# A Designed Minibinder against a DUF6941 Family Protein from *Streptomyces*

The target is a DUF6941 family protein from *Streptomyces*; the sequence shown may be one domain of it.

Target sequence: MNIDAALLAEGATGDIRGAITLVGYNQRVVNAPTLPFSFKLTLVVSLSGETEKASQAQISVNLESPEGESAFAFSQPVQLPASTVKGVPSFTNIAMDIPFTGVSYGVYRLTASWREAGQEAQDREIEVFVVNPAEASAPSA

Starting minibinder, the first baseline: SRSELFEVTVKLPDQEGIEMTRRGENEADAKVPLKSGKTLYINVRIYRAPDGTPTFYRIRAYIE

This is the structural model for those sequences.
Amino acid sequence: MNIDAALLAEGATGDIRGAITLVGYNQRVVNAPTLPFSFKLTLVVSLSGETEKASQAQISVNLESPEGESAFAFSQPVQLPASTVKGVPSFTNIAMDIPFTGVSYGVYRLTASWREAGQEAQDREIEVFVVNPAEASAPSA
Amino acid sequence: SRSELFEVTVKLPDQEGIEMTRRGENEADAKVPLKSGKTLYINVRIYRAPDGTPTFYRIRAYIE
Repeated sequence: MNIDAALLAEGATGDIRGAITLVGYNQRVVNAPTLPFSFKLTLVVSLSGETEKASQAQISVNLESPEGESAFAFSQPVQLPASTVKGVPSFTNIAMDIPFTGVSYGVYRLTASWREAGQEAQDREIEVFVVNPAEASAPSA
Repeated sequence: SRSELFEVTVKLPDQEGIEMTRRGENEADAKVPLKSGKTLYINVRIYRAPDGTPTFYRIRAYIE
């Protein structure tokens, strides 16, 4: 089983086909005029299974503050049934809201991990930059 | 099993191991009171193809 993509957007919707529509794709910069801040981003993870074999694993999400502390963590079991088409893996999408809150500006690190029993985890890391919009227009130091 | 599909772990500094309340075969939610006095709301919905295959997991979460 593989993580085929992990990406951020301002929002996502899906349908019964598993097709995803994104709003504000690849939004990685958050303007926070005051602290503490609160905002939402949506993590989309796309997964593929193995051919002719069902898979089950734990997807874990961890948001790490600039100081290295966990600001949010979430785990969800996901099942990916065996494909009914020979030679074609099954596919599943996950769209997860991430409630970002914090007391500091800087780089927040969002990690999505996929773990099957008896296997090493696969990871994807995305950096989110929380900035003060007043300082964003100031001369660089 | 199907019951395992709605076992969600939320890890905040002082919270974990949240049990979901089912709203049918394809939906569950939870409300988690936080020390701040706010509430974390979680909703998980599973979308399925006509043959029952889960194609999309939608997890909504917000703090209010």

The structures and the effects of every substitution described here were computed from models of the interface, not measured by experiment.

1. The first candidate carries V10->I, V44->A and Y62->E. In the baseline, V10 lies on the binder's first strand against the target's F74. V44, on the fourth strand, only grazes the target's Q76, and Y62, on the fifth, has no steady contact. The combination is predicted to be strongly deleterious, so the baseline stays. The modelled complex is too uncertain to show new contacts. Y62->E introduces a negative charge and V44->A removes nonpolar bulk, but nothing here separates their effects from that of the milder V10->I.

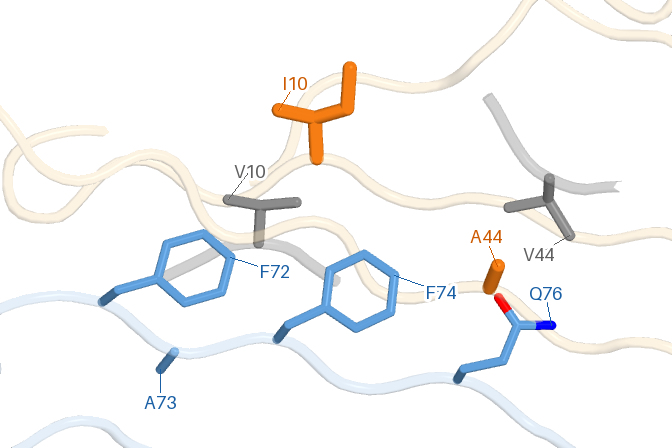
Close-up of V10->I and V44->A, laid onto the earlier design's pose, with the old side chains gray, the new ones orange and target residues F72, A73, F74 and Q76 blue. Each close-up shows one of several predicted models, with close polar atoms joined by dashes; a bond that most other predictions lack is treated as absent in the text.

2. The next candidate pairs I59->W with A61->Y on the fifth strand. I59 covers the target's F74 and M96, while its backbone pairs with A95 and D97. A61 contributes a backbone hydrogen bond to D97. The pair is expected to hurt, and the baseline is kept. No reliable new contacts can be read. Both substitutions put a large aromatic ring where a smaller side chain had been, so crowding is a plausible cause, though the two cannot be told apart.

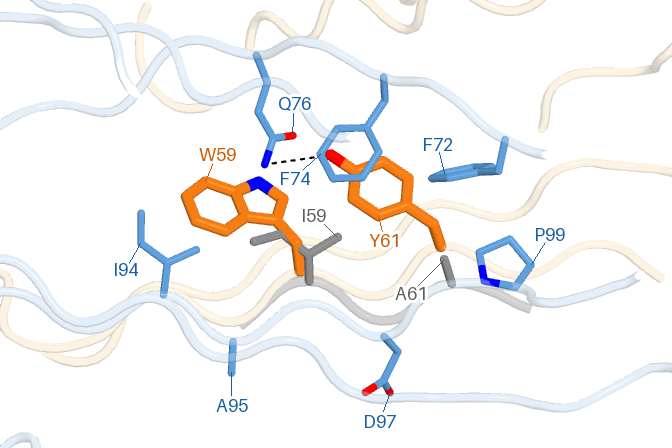
Close-up of I59->W and A61->Y beside target residues F72, F74, Q76, I94, A95, D97 and P99.

3. Here L5->Y is combined with F56->N. L5, in a loop, rests against the target's Q79 and makes a backbone hydrogen bond to Q76. F56, on the fifth strand, fills a patch formed by the target's G14, I20, N93 and A95. This candidate ranks far lower than the baseline and is dropped. Its pose is not dependable enough to trace what replaces those contacts. Exchanging a phenylalanine for a small polar asparagine probably gives up nonpolar contact, but L5->Y may share the blame.

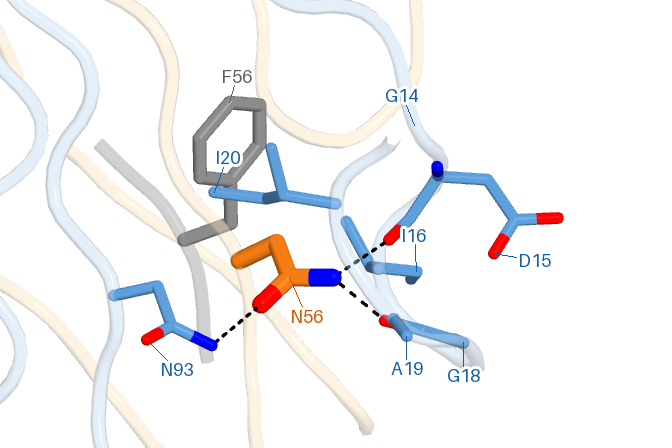
Close-up of F56->N with target residues G14, D15, I16, G18, A19, I20 and N93.

4. Two substitutions arrive together: I42->R and R58->K. I42, on the fourth strand, sits against the target's F74. R58, on the fifth, reaches the backbone of A95 with its side chain and forms a salt bridge with D97. The candidate is predicted to be deleterious, leaving the baseline unchanged. The model does not settle on a clear arrangement. R58->K keeps the positive charge, whereas I42->R places a charge beside an aromatic residue; that second change is the likelier problem, although this remains an inference.

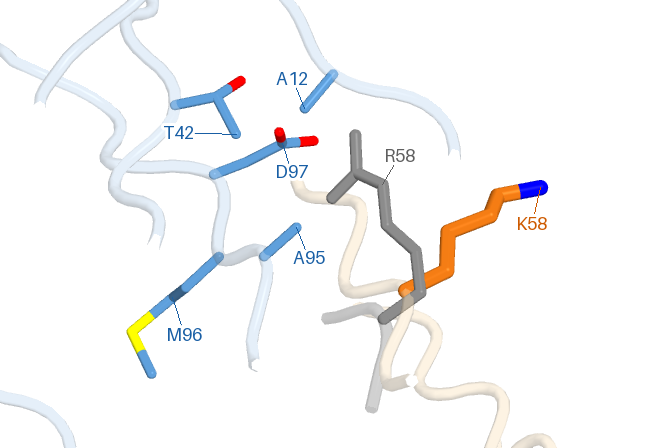
Close-up of R58->K, laid onto the earlier design's pose, with target residues A12, T42, A95, M96 and D97.

5. This candidate contains A49->L, T53->V and T55->L. A49 has no steady contact with the target. T53, in the loop before the fifth strand, touches the target's P81, and T55 pairs through its backbone with N93. Together the substitutions are predicted to be severely damaging, and the baseline survives. The new contacts cannot be assigned with confidence. All three make the surface more nonpolar, and two remove a threonine hydroxyl, but the contacts do not reveal which change matters.

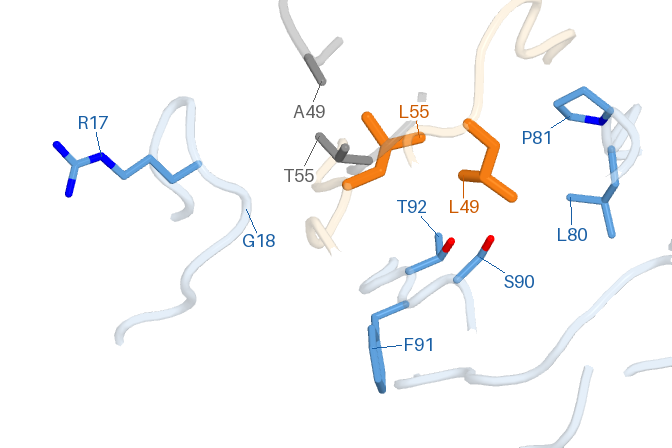
Close-up of A49->L and T55->L with target residues R17, G18, L80, P81, S90, F91 and T92.

6. K11->R, L12->Q and R48->L are tried as a set. K11 pairs through its backbone with the target's A73, L12 lies against F72, and R48 has no steady contact. The set ranks far below the baseline, which is retained. Its predicted placement is too unsure for a contact-by-contact comparison. K11->R preserves charge, while L12->Q puts a polar group in place of a nonpolar one facing the target's phenylalanine. That loss may contribute, without excluding an effect of R48->L.

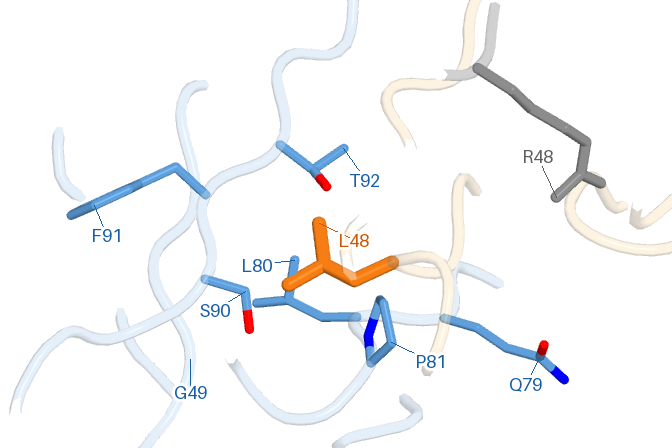
Close-up of R48->L, laid onto the earlier design's pose, with target residues G49, Q79, L80, P81, S90, F91 and T92.

7. Neighbouring residues change in Y57->H and R58->S. Y57 packs against the target's V78, T92 and I94, its side chain bonds to the backbone of Q79, and its own backbone pairs with N93 and A95. R58 contacts A95 and D97 as before. The result is predicted to be neutral, so the candidate is not adopted. H57 keeps the backbone pairing and the bond to Q79, but its packing is limited to V78 and Q79. S58 loses the salt bridge and only brushes A95. Elsewhere, the binder's R48 gains a hydrogen bond to Q79, which may offset part of the loss.

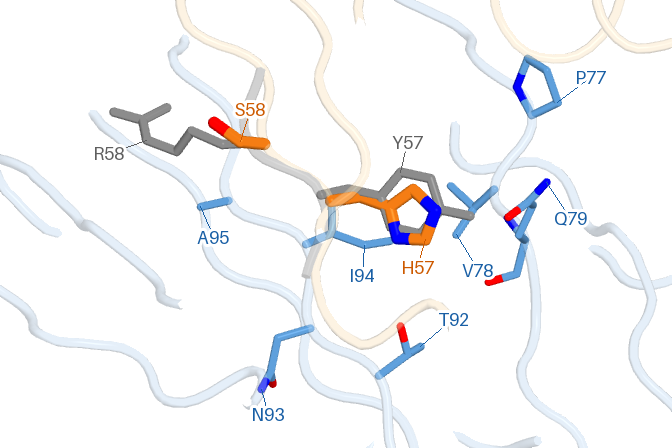
Close-up of Y57->H and R58->S with target residues P77, V78, Q79, T92, N93, I94 and A95.

8. Against the same baseline, the candidate now combines I42->F, Y57->K and Y62->I. I42 touches the target's F74, Y57 makes the broad set of contacts just described, and Y62 has none that is steady. The group is expected to hurt and is set aside. The modelled interface is not clear enough to list replacements. Y57->K swaps an aromatic ring for a flexible charged chain, a plausible loss against V78 and I94, but the other two substitutions could also contribute.

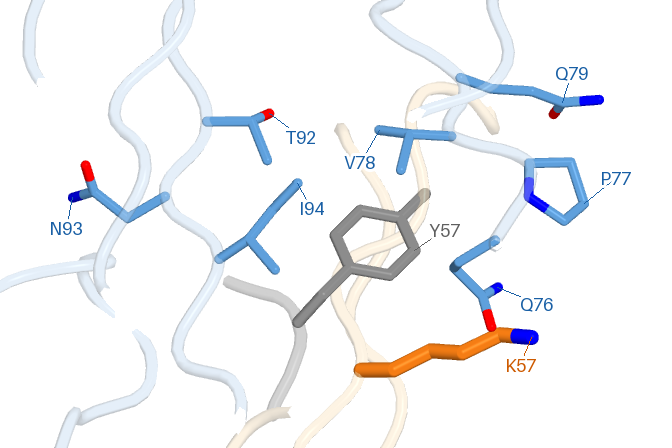
Close-up of Y57->K, laid onto the earlier design's pose, with target residues Q76, P77, V78, Q79, T92, N93 and I94.

9. P54->F and T55->S alter the start of the fifth strand. P54 sits on the target's P81 and makes a backbone hydrogen bond to T92; T55 pairs through its backbone with N93. The candidate is predicted to be beneficial and becomes the new baseline. F54 now packs on the target's R17 and F91. S55 pairs with both F91 and N93 and adds a hydrogen bond to T92, while the binder's D51 gains contacts with T84 and V85. The aromatic ring and the small hydroxyl-bearing residue both appear to suit this edge, though their shares are unknown.

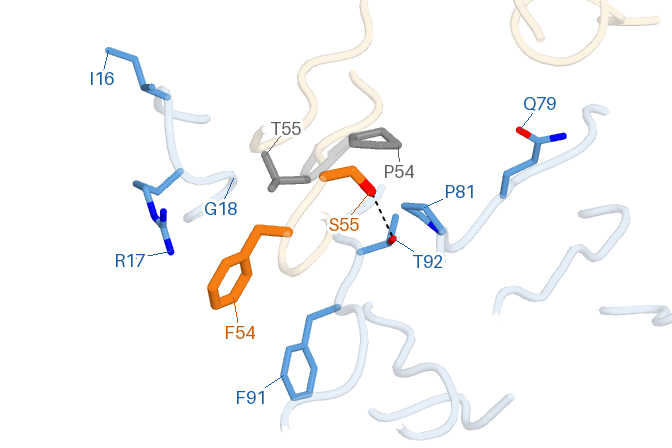
Close-up of P54->F and T55->S with target residues I16, R17, G18, Q79, P81, F91 and T92.

10. With F54 and S55 in place, L40->R and Y47->L are introduced on the fourth strand. L40 lies against the target's F72, and Y47 against I16. The candidate ranks lower, so the baseline holds. R40 makes no steady contact and L47 only skims G14 and I16. I42 also loses its packing on F74, and S55 its hydrogen bond to T92. Replacing nonpolar L40 with a charged residue probably weakens the contact with F72; the loss of the ring at position 47 may add to this.

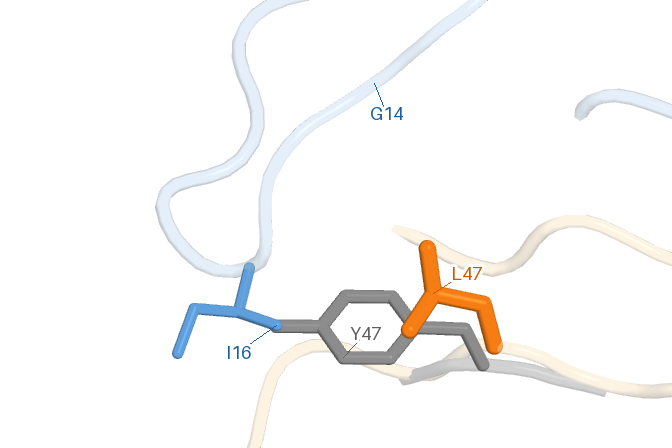
Close-up of Y47->L, with the old binder laid onto the new pose and target residues G14 and I16 drawn.

11. E4->Q and F56->Y come next. E4, in a loop, has no steady contact with the target, while F56 still fills the patch of G14, I20, N93 and A95. The pair is predicted to be deleterious and is not carried forward. Yet Q4 gains a hydrogen bond to the target's Q56, and Y56 keeps all the packing while its side chain bonds to the backbone of G14. Y47 loses its contact with I16, but the contacts as a whole do not adequately explain the decline.

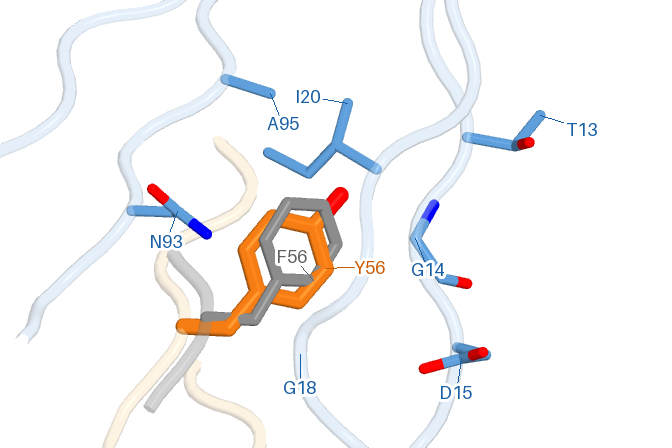
Close-up of F56->Y with target residues T13, G14, D15, G18, I20, N93 and A95.

12. The candidate built from T53->W and S55->F adds two large aromatic residues. In the current baseline, T53 packs on the target's V85 and V88 and pairs through its backbone with F91. S55 pairs with F91 and N93 and has its hydrogen bond to T92. The change is predicted to be highly damaging, and the baseline is unchanged. No trustworthy contacts emerge for W53 or F55. Excess bulk is a reasonable suspicion at both positions, and S55->F also removes the hydroxyl.

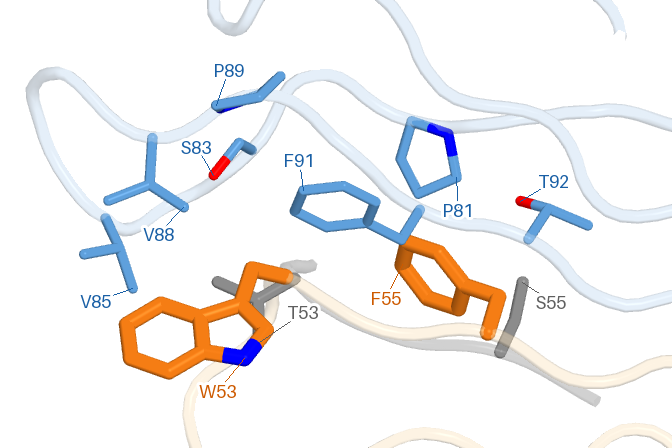
Close-up of T53->W and S55->F with target residues P81, S83, V85, V88, P89, F91 and T92.

13. R48->I is joined by F54->Y. R48 comes only marginally close to the target's Q79, whereas F54 packs on R17 and F91. This candidate falls far below the baseline in the predicted ranking and is rejected. The model leaves its new contacts unresolved. F54->Y retains the ring but adds a polar hydroxyl, and R48->I trades a charged side chain for a nonpolar one. Neither the contacts nor the pairing shows which is responsible for so large a drop.

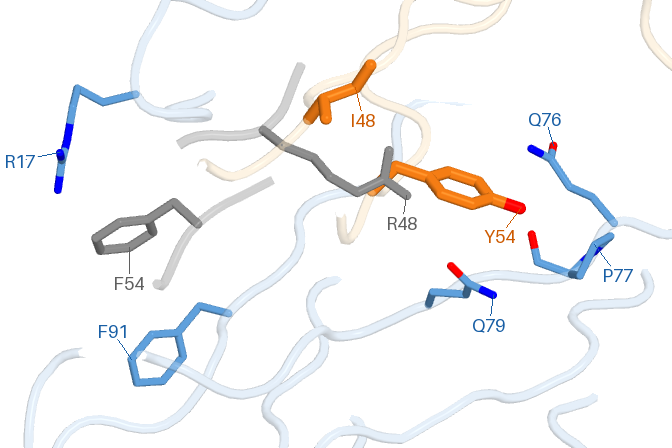
Close-up of R48->I and F54->Y, laid onto the earlier design's pose, with target residues R17, Q76, P77, Q79 and F91.

14. L12->M, Y47->F and R58->E are made together. L12 rests on the target's F72 and Y47 on I16. R58 bonds to the backbone of A12 and A95 and forms a salt bridge with D97, but also lies near the like-charged K40. The combination is predicted to be advantageous and becomes the baseline. M12 and F47 preserve their predecessors' packing. E58 has only slight contact with T13, G14 and A95, while the binder's R60 takes over the salt bridge with D97 and a bond to the backbone of A12. Relief from the like charge at K40 may help, but the gain belongs to the set.

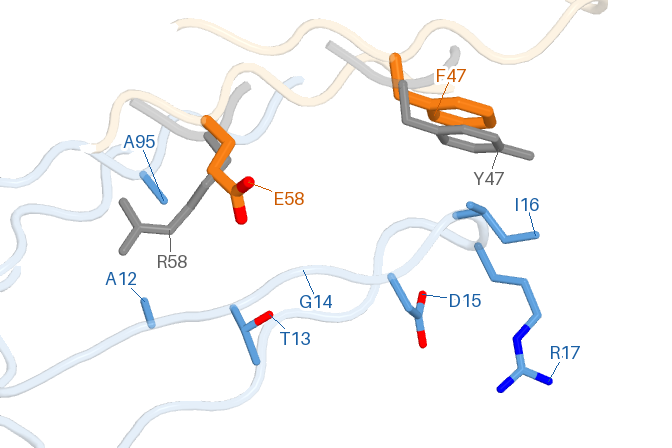
Close-up of Y47->F and R58->E with target residues A12, T13, G14, D15, I16, R17 and A95.

15. The revised baseline receives A30->Y and R48->Q. A30, on the third strand, has no steady contact with the target, and R48 merely approaches Q79. The candidate ranks higher and replaces the baseline. Y30 still makes no steady contact; Q48 lightly touches Q79 and P81, and the binder's L5 now packs on P77 as well. An uncharged polar side chain at position 48 seems compatible with this edge, but such small contact changes do not fully account for the improvement.

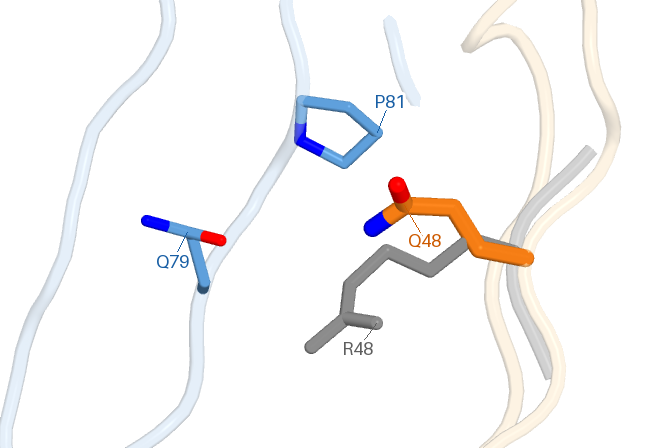
Close-up of R48->Q with target residues Q79 and P81.

16. V8->Y and F54->D are tested on this updated baseline. V8, in a loop, packs on the target's F74 and Q76, while F54 now packs on G18 and N93. The pair is predicted to be strongly deleterious, so the baseline stands. Y8 keeps both of its predecessor's contacts, but D54 only glances against F91. I42 loses F74, and T53 loses V88. Replacing the aromatic F54 with a small charged residue likely costs nonpolar contact, though a contribution from V8->Y cannot be ruled out.

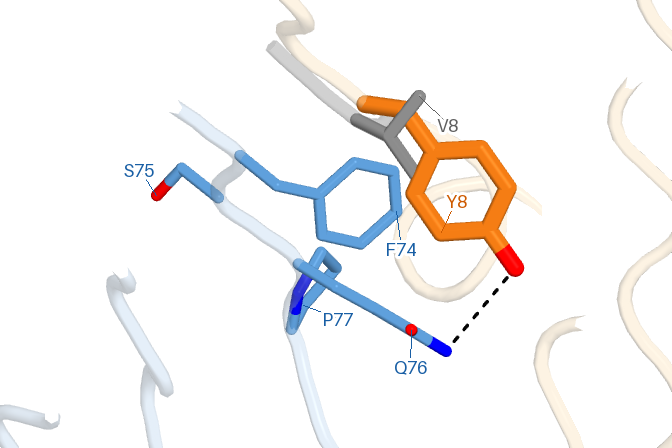
Close-up of V8->Y with target residues F74, S75, Q76 and P77.

The best design overall is the baseline left standing, with L12->M, A30->Y, Y47->F, R48->Q, P54->F, T55->S and R58->E relative to the start. It is predicted to rank far better than the starting binder.

Final sequence: SRSELFEVTVKMPDQEGIEMTRRGENEADYKVPLKSGKTLYINVRIFQAPDGTFSFYEIRAYIE

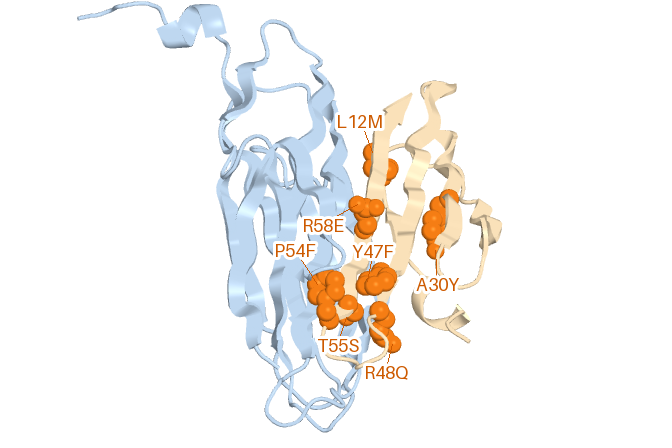
The whole final complex, with the target pale blue, the binder pale orange and the side chains that differ from the start shown as orange spheres.

## What this target wants from a binder

The predictions favor a binder that extends the target's strands through backbone pairing. Binder residues 9 and 11 pair with the target's S75 and A73, while residues 53, 55, 57 and 59 pair along F91 to D97. Around that framework, nonpolar side chains at 5, 8, 10, 12, 42, 56, 59 and 63 cover the target's exposed nonpolar patches. Leucine and methionine both fit at 12; isoleucine is the best supported choice at 42, where arginine and phenylalanine each appeared in losing combinations.

At 54, phenylalanine is favored over the proline, tyrosine and aspartate tried. At 55, small serine is favored, while leucine and phenylalanine fared badly in company. Position 56 favors phenylalanine, and 57 an aromatic residue: tyrosine is retained, histidine was tolerated alongside R58->S, and lysine came with a loss. A positive charge near the target's D97 looks useful, but R60 can supply it, leaving 58 free to be glutamate.

The predictions advise against charge facing F72 or F74, and against added bulk at 53, 55, 59 and 61. Because every candidate combined substitutions, these are leanings rather than isolated effects.